Side-chain requirements of a minibinder for an actinomycete signal peptidase

The surface covered by the binder comprised exposed β-strands and neighbouring loops of an S26 family signal peptidase from Actinomycetes. In the starting design, a 71-residue minibinder, a short N-terminal strand paired with the target's strands, while two helices lay against the surrounding surface. All structures and binding effects described here were computed, and none was measured.

Target sequence: MAAVLLAGAGAAALALAARRGLAVVEVVGESMVPTMLPGDRLLAVRLPRLARRGRCVILREEVPTPEREMMVVKRLMAMGGDPVPPGVRRFPGDGGGNRVPPGKVVVFGDGTHSTDSRQYGFVAESKIAAVVVTKLSGAR

Starting binder sequence: PARIYAGPSSDEELLAFAAETERRFRAVAEREDEDESEEERRRRRAEVRRQLRAFRRFVERERRYLPLAQQ

Predicted complex (target, then binder):
Amino acid sequence: MAAVLLAGAGAAALALAARRGLAVVEVVGESMVPTMLPGDRLLAVRLPRLARRGRCVILREEVPTPEREMMVVKRLMAMGGDPVPPGVRRFPGDGGGNRVPPGKVVVFGDGTHSTDSRQYGFVAESKIAAVVVTKLSGAR
Amino acid sequence: PARIYAGPSSDEELLAFAAETERRFRAVAEREDEDESEEERRRRRAEVRRQLRAFRRFVERERRYLPLAQQ
């Protein structure tokens, strides 16, 4: 009885936590075409520790909009300790040589033209707010 | 659902995004609230102007990056 009730409470707590960590977002802009089109709806999880090279991530920007701070979606190309991908912009004082410094990541848009780490270099890993799980629906 | 920005792929797209965002800022600044004092309204409008300047600096930065990204 007690073990079954504890297992049930644990599962319910995990389910509730997972639901609060999920978000549906709508894509604006074209820098992730063809992976994501404007108007696509994505399911994302607010668990940055799930970020892995190759996954799409949602980043905080420190730019206000009327509703909230702006967030952007890009593909995670490299994390701390990974080789720096070709084309990443470098600035004096970045450190790390040919590997991404600890606490930094590299992000690219999938589209033909994207403003990303190729223009602004490394991004703080702490800016990752969520990880994209899947696309739910396409634009009309 | 909340919107997420993939970023611009062209100057036209960026300017359209900026125009829509500025329209939303204007709506916030021009909103009438009967429970809001004159001082509170002035503070709100001043804050909107500060945020709009920060947003415009972001747009200018992106416009500088776009030609490099299109190479």

Each mutant was compared with the parent sequence, meaning the best design up to that point. Substitutions always refer to the binder.

1. The mutant combining p.Ser9Glu and p.Gln51Asp was predicted to bind more tightly and became the parent sequence. Ser9, in the loop after the strand, had packed against and hydrogen-bonded to target Glu30. Glu9 kept the packing, reached target Ser31, Gly111 and His113, and hydrogen-bonded to Ser31 and the backbone of Thr112, His113 and Ser114. In the second helix, Asp51 only grazed target Pro64, on which Gln51 had rested. A longer carboxylate side chain reaching backbone amides plausibly explained the gain, although neither substitution was tested alone.

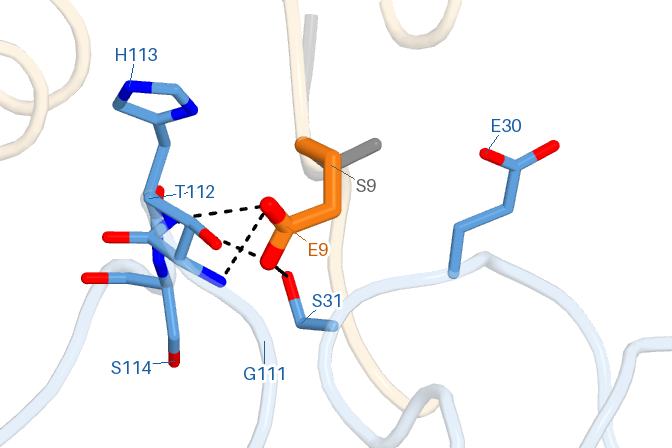
The p.Ser9Glu site, with the old side chain in gray, the new one in orange, and target Glu30, Ser31 and Gly111 to Ser114 in blue. The close-ups each come from a single predicted structure, whose polar contacts are dashed; the description keeps to bonds found in a majority of the models.

2. Together, p.Arg3Phe and p.Leu66Gln scored far below the parent sequence in the prediction. Arg3, in the strand, had lain against target Val28 and Met70, whereas Leu66, in the second helix, had only brushed target His113 and Thr115. The mutant could not be placed reliably on the target, and the loss could not be assigned to either substitution.

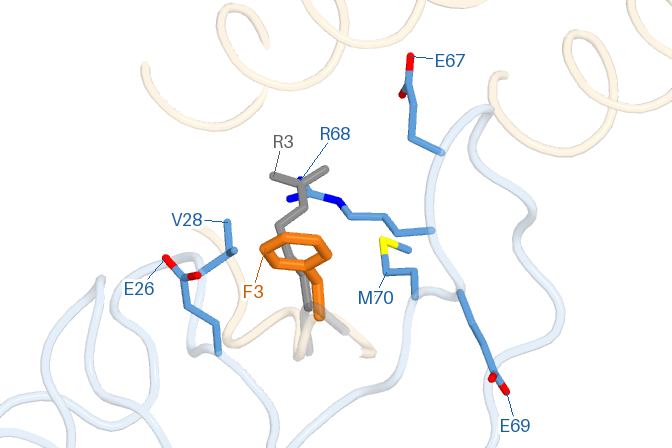
The p.Arg3Phe substitution with target Glu26, Val28 and Glu67 to Met70.

3. On its own, p.Tyr5Asp was predicted to be severely damaging. Tyr5 had joined the binder's strand to target Met71 and Val73 through backbone hydrogen bonds, while packing against target Val28, Val63 and Met70. No dependable binding mode remained, probably because a short, charged side chain with little preference for strands could not replace the ring on this nonpolar patch.

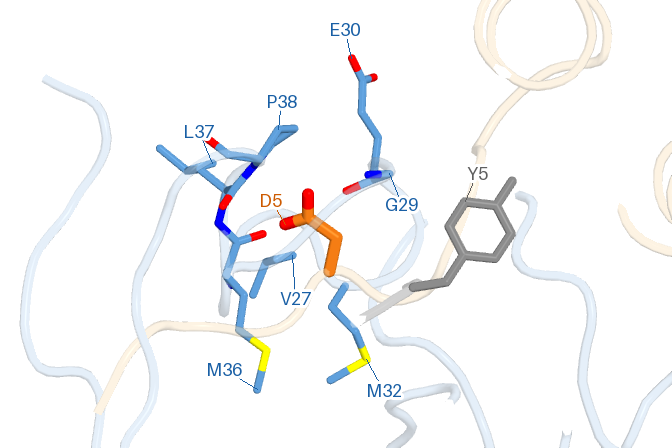
The p.Tyr5Asp mutant superimposed on the parent pose, near target Val27, Gly29, Glu30 and Met32.

4. A much poorer predicted binder resulted from p.Glu62Met. Glu62, in the second helix, had made only marginal contact with target Thr115 in this parent, yet the mutant's placement became uncertain. So slight a contact did not explain the loss, though the hydrogen bond to Thr115 seen in the starting design suggested a role for the carboxylate.

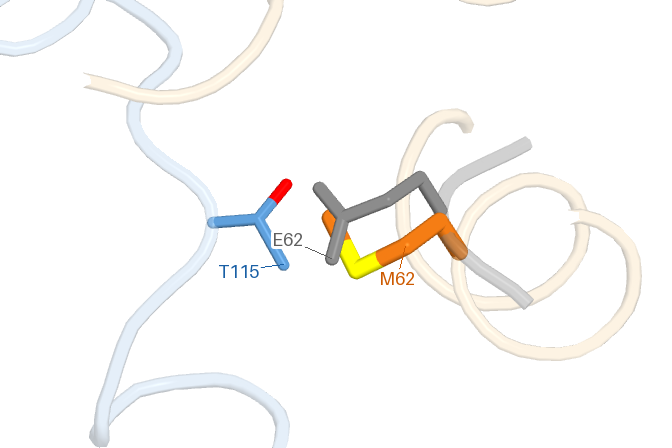
The p.Glu62Met substitution beside target Thr115.

5. The pair p.Ala6Leu and p.Gly7Phe came out far behind in the prediction. Just beyond the strand, Ala6 had packed on target Met32 and hydrogen-bonded through its backbone to target Val28 and Lys74, while the Gly7 backbone had bonded to target Glu30 and Ser31. The mutant had no well-defined position. Bulk at either site may have prevented the close approach that these bonds required.

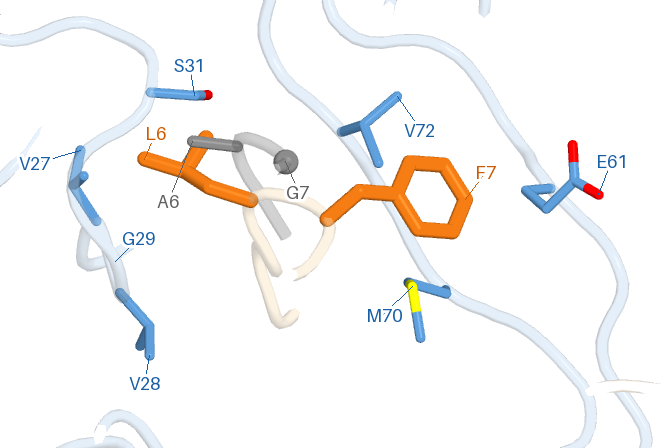
The p.Ala6Leu and p.Gly7Phe substitutions with target Val27, Val28, Gly29, Ser31 and Val72.

6. With p.Pro8Tyr and p.Phe55Trp, the binder was predicted to bind more weakly. The backbone of loop residue Pro8 had hydrogen-bonded to target Ser31, whereas Tyr8 packed on target Gly29. In the second helix, Trp55 contacted target Thr65 and Met70 in place of the Val63 and Pro64 touched by Phe55. Binder Ala6 gained a backbone bond to target Ser31, but binder Glu9 lost its bond to that residue. The larger rings apparently rearranged the interface without improving it, and their effects were not separated.

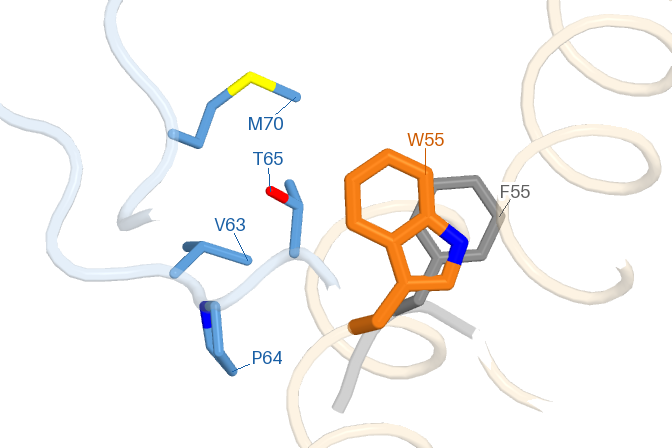
The p.Phe55Trp substitution among target Val63, Pro64, Thr65 and Met70.

7. The mutant carrying p.Ala2Asp and p.Glu62Ile scored far below the parent sequence, with no credible complex predicted. Ala2, just before the strand, had shared a backbone hydrogen bond with target Glu26, and an aspartate might have been repelled by that acidic neighbour. However, the mutant also lost Glu62 and its light contact with target Thr115, a residue already shown to be sensitive.

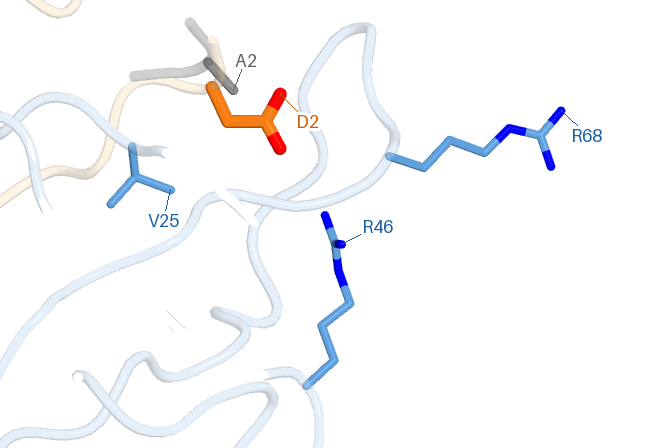
The p.Ala2Asp substitution with target Val25, Arg46 and Arg68.

8. Combining p.Ile4Val with p.Arg42Glu was predicted to be advantageous, and both were carried forward. Val4 retained the strand's backbone bonds to target Glu26 and Val28 and its packing on target Val25, Val27, Ile58, Met71 and Val73, losing only Val72. Position 42, in the second helix, made no persistent target contact before or after. Nearby, binder Tyr5 exchanged target Val63 for Gly29, and binder Ala6 gained packing on target Ser31. The smaller branched residue may have seated the strand better, but an indirect contribution from Glu42 could not be excluded.

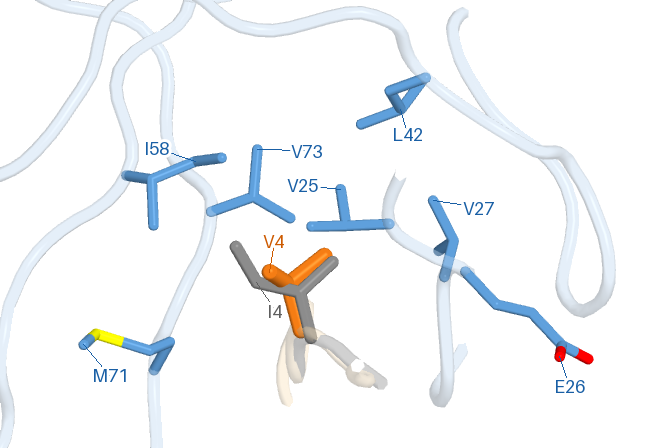
The p.Ile4Val substitution among target Val25, Val27, Leu42, Ile58, Met71 and Val73.

9. Much weaker binding was predicted for p.Ala6Asn with p.Phe25Ala. Ala6 had fitted against target Ser31 and Met32, and Phe25, in the first helix, had covered target Thr65 and Pro66. No convincing arrangement of the complex emerged. Either crowding at position 6 or removal of the ring at position 25 could have been responsible.

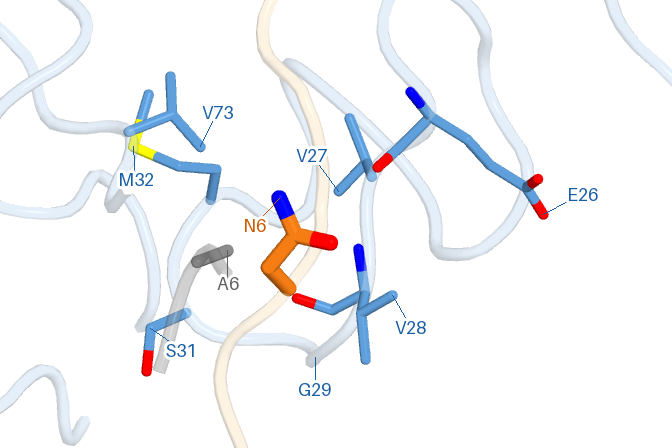
The p.Ala6Asn mutant overlaid on the parent pose, with target Glu26 to Gly29, Ser31, Met32 and Val73.

10. The substitutions p.Arg24Glu and p.Val28Phe together gave a far poorer predicted binder. In the first helix, Arg24 had packed on target Pro66 and formed a salt bridge with target Glu67, while binder Val28 had scarcely reached Pro66. The mutant's orientation was unresolved. Charge reversal opposite Glu67 was a likely cause, although the bulkier Phe28 may also have interfered.

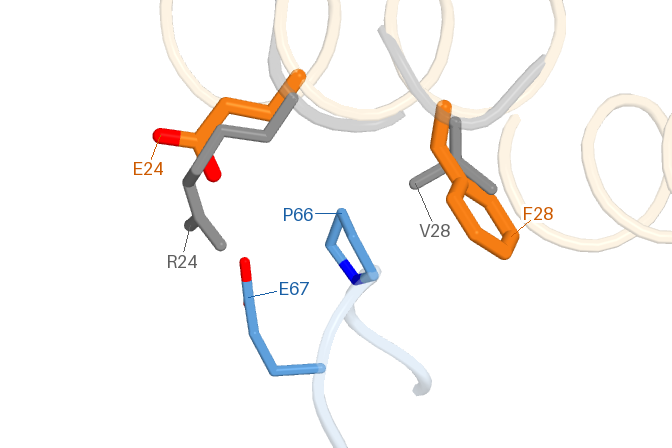
The p.Arg24Glu and p.Val28Phe mutant superimposed on the parent pose, beside target Pro66 and Glu67.

11. Introduced alone, p.Ala6Leu came out far behind the parent sequence in the prediction. The close fit of Ala6 against target Ser31 and Met32, with backbone bonds to target Val28 and Lys74, gave way to an ill-defined complex. Leucine here was therefore sufficient for a large loss, which suggested that the site had room for little more than a methyl group.

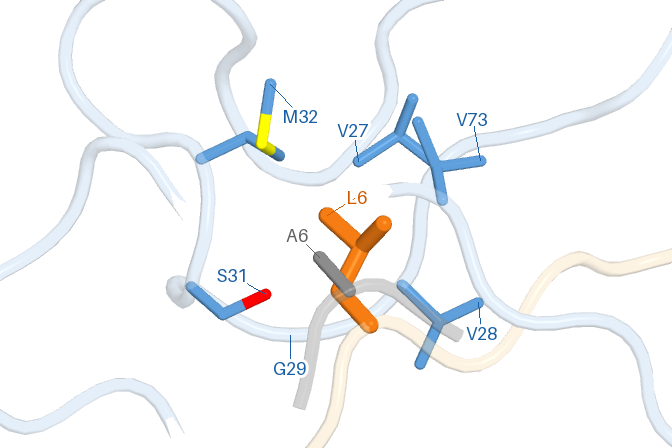
The p.Ala6Leu substitution with target Val27 to Gly29, Ser31, Met32 and Val73.

12. The p.Ala69His mutant was predicted to bind much more weakly. Near the end of the second helix, Ala69 had simply rested on target His113. His69 packed on target His113, Ser114, Thr115 and Gln119, and hydrogen-bonded to Thr115 and the His113 backbone. Meanwhile, binder Glu9 lost its bond to target Ser31, binder Tyr5 left target Gly29, and binder Leu66 left target Thr115. The larger side chain seemed to make its contacts at the expense of the fit elsewhere.

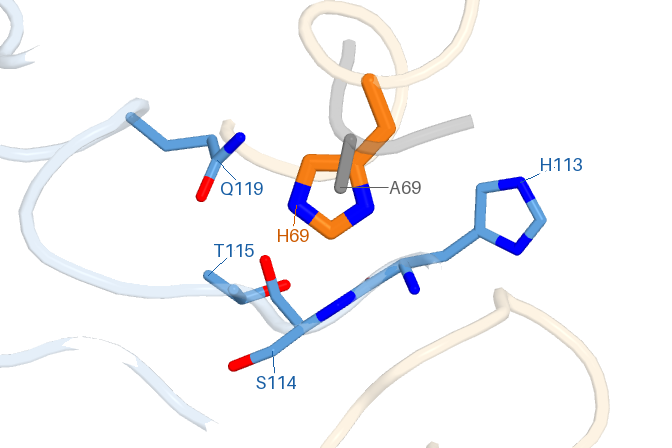
The p.Ala69His substitution against target His113, Ser114, Thr115 and Gln119.

13. With p.Pro67Ala, the mutant scored above the parent sequence in the prediction and replaced it. Neither residue at this position in the second helix made lasting contact with the target, but the adjacent binder Leu68 now packed on target Gln119. Proline lacks the amide hydrogen needed for helical hydrogen bonding, so alanine may have regularised the end of the helix and improved its presentation to the target.

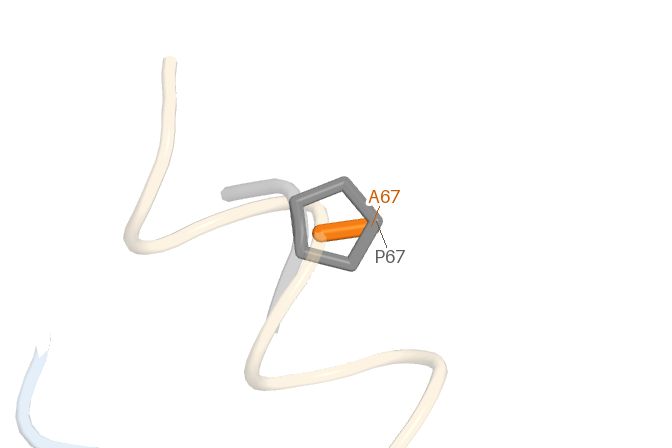
The p.Pro67Ala site, with no target residue close enough to be drawn.

14. The combination of p.Tyr5Arg and p.Glu62Asp was predicted to be highly damaging. Tyr5 had packed on target Val28, Gly29 and Met70, and Glu62 had hydrogen-bonded to target Thr115 in this parent. The mutant found no reliable placement. Arginine, like aspartate earlier, probably suited the nonpolar patch poorly, and Asp62 may have been too short to reach Thr115, but the two effects were confounded.

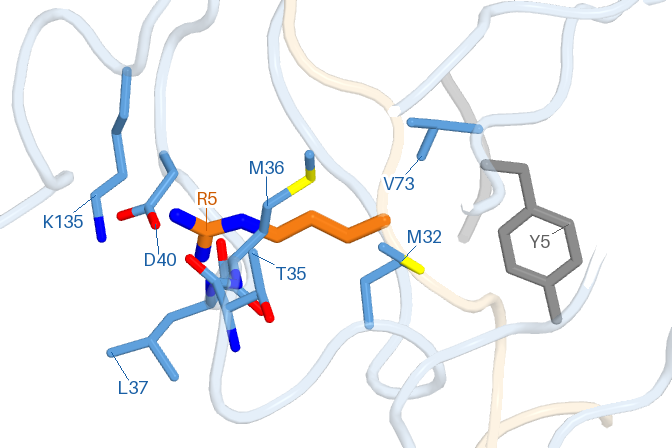
The p.Tyr5Arg mutant overlaid on the parent pose, near target Met32, Met36, Asp40 and Val73.

15. Pairing p.Glu62Ile with p.Tyr65Phe produced a much poorer predicted binder, whose position was indeterminate. Isoleucine could not reproduce the hydrogen bond from Glu62 to target Thr115. One helical turn along, Tyr65 had packed on target Thr115, Gln119 and Tyr120. Since every mutant lacking Glu62 had fared badly, this result did not establish whether the tyrosine hydroxyl mattered.

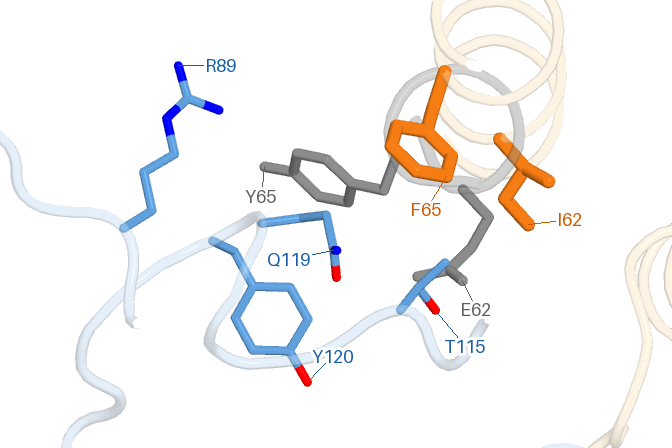
The p.Glu62Ile and p.Tyr65Phe mutant superimposed on the parent pose, with target Arg89, Thr115, Gln119 and Tyr120.

16. The single substitution p.Arg61Phe scored far below the parent sequence in the prediction. Binder Arg61, in the second helix, had formed a salt bridge with target Glu61, whereas Phe61 made no sustained target contact. New packing of binder Glu62 on target Thr115 did not compensate, which implied that the charge pair was important.

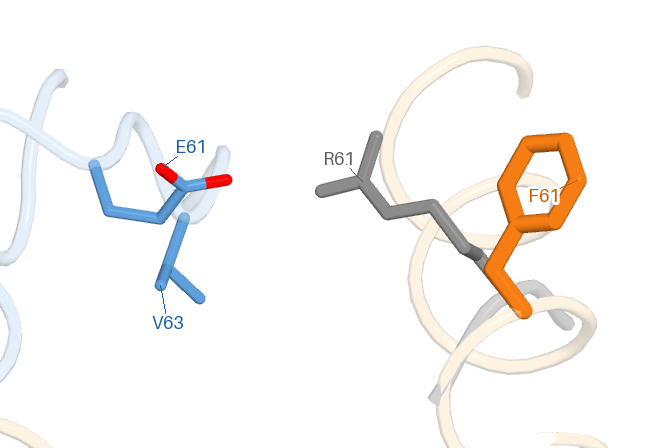
The p.Arg61Phe substitution near target Glu61 and Val63.

17. The mutant bearing p.Phe25Met and p.Ala69Phe came out far behind in the prediction. Met25 preserved the packing of Phe25 on target Thr65 and Pro66. Phe69 kept the contact with target His113 and added Gln119, but binder Gln70 lost its hold on His113. As with histidine, bulk at position 69 may have disturbed the fit, although a cost from Met25 remained possible.

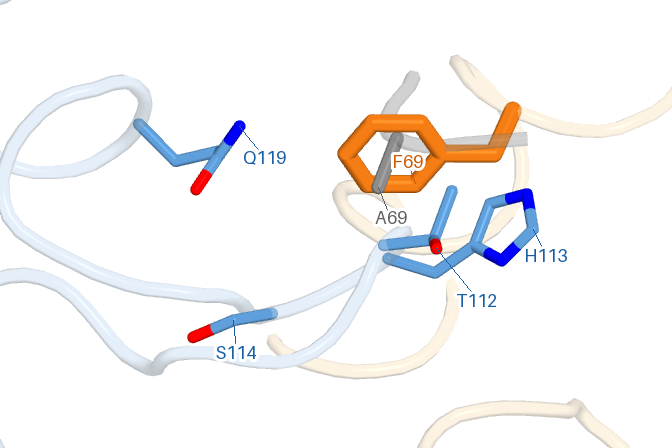
The p.Ala69Phe site, with the parent binder laid onto the mutant pose beside target Thr112, His113, Ser114 and Gln119.

18. Far weaker binding was predicted for p.Arg3Leu with p.Ala6Val. Arg3 had lain on target Val28, and Ala6 against target Ser31 and Met32, but the mutant could not be positioned with any certainty. The result agreed with a tight size limit at position 6, though it did not isolate valine from the loss of Arg3.

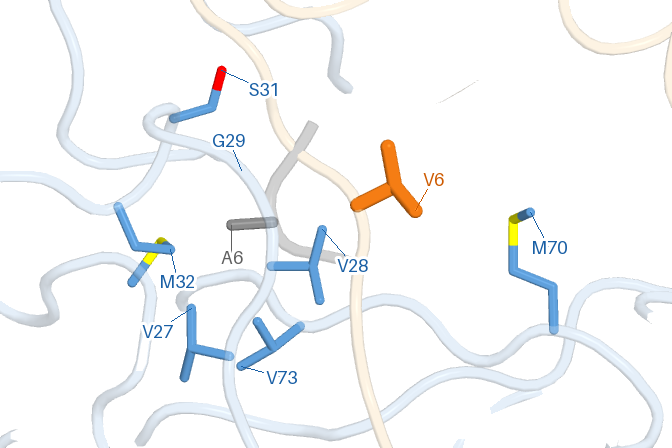
The p.Ala6Val mutant overlaid on the parent pose, with target Val27 to Gly29, Ser31, Met32, Met70 and Val73.

The best design overall was mutant 13, which carried p.Ile4Val, p.Ser9Glu, p.Arg42Glu, p.Gln51Asp and p.Pro67Ala. It was a far better predicted binder than the starting design, and its interface was modelled with confidence.

Final binder sequence: PARVYAGPESDEELLAFAAETERRFRAVAEREDEDESEEERERRRAEVRRDLRAFRRFVERERRYLALAQQ

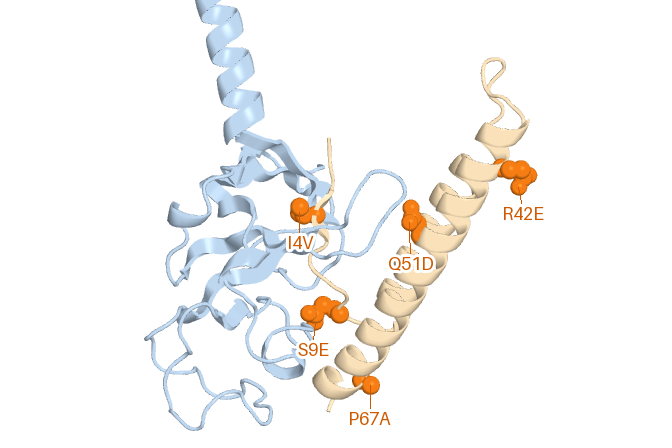
The final complex, with the target in pale blue, the binder in pale orange and side chains differing from the start as orange spheres.

The predictions favored a binder anchored by backbone hydrogen bonds from residues 2 to 8 to target Glu26, Val28, Glu30, Ser31, Met71, Val73 and Lys74. Within this segment, the preferred designs had a compact branched residue at position 4, facing target Val25, Val27 and Ile58, and tyrosine at position 5, over target Val28 and Met70. They also had small residues at positions 6 and 7, and a glutamate at position 9 reaching the backbone of target Thr112 to Ser114. Only for positions 5 and 6 did single substitutions support these preferences.

On the helices, the predictions favored Arg61 opposite target Glu61, Glu62 beside target Thr115, and alanine at positions 67 and 69. With less direct evidence, they supported keeping Arg24 opposite target Glu67 and aromatic packing by Phe25, Phe55 and Tyr65. The changes they disfavored were charge at position 5, added bulk at positions 6 or 69, and loss of the polar pairings at positions 61 and 62, even where the new side chain touched more of the target.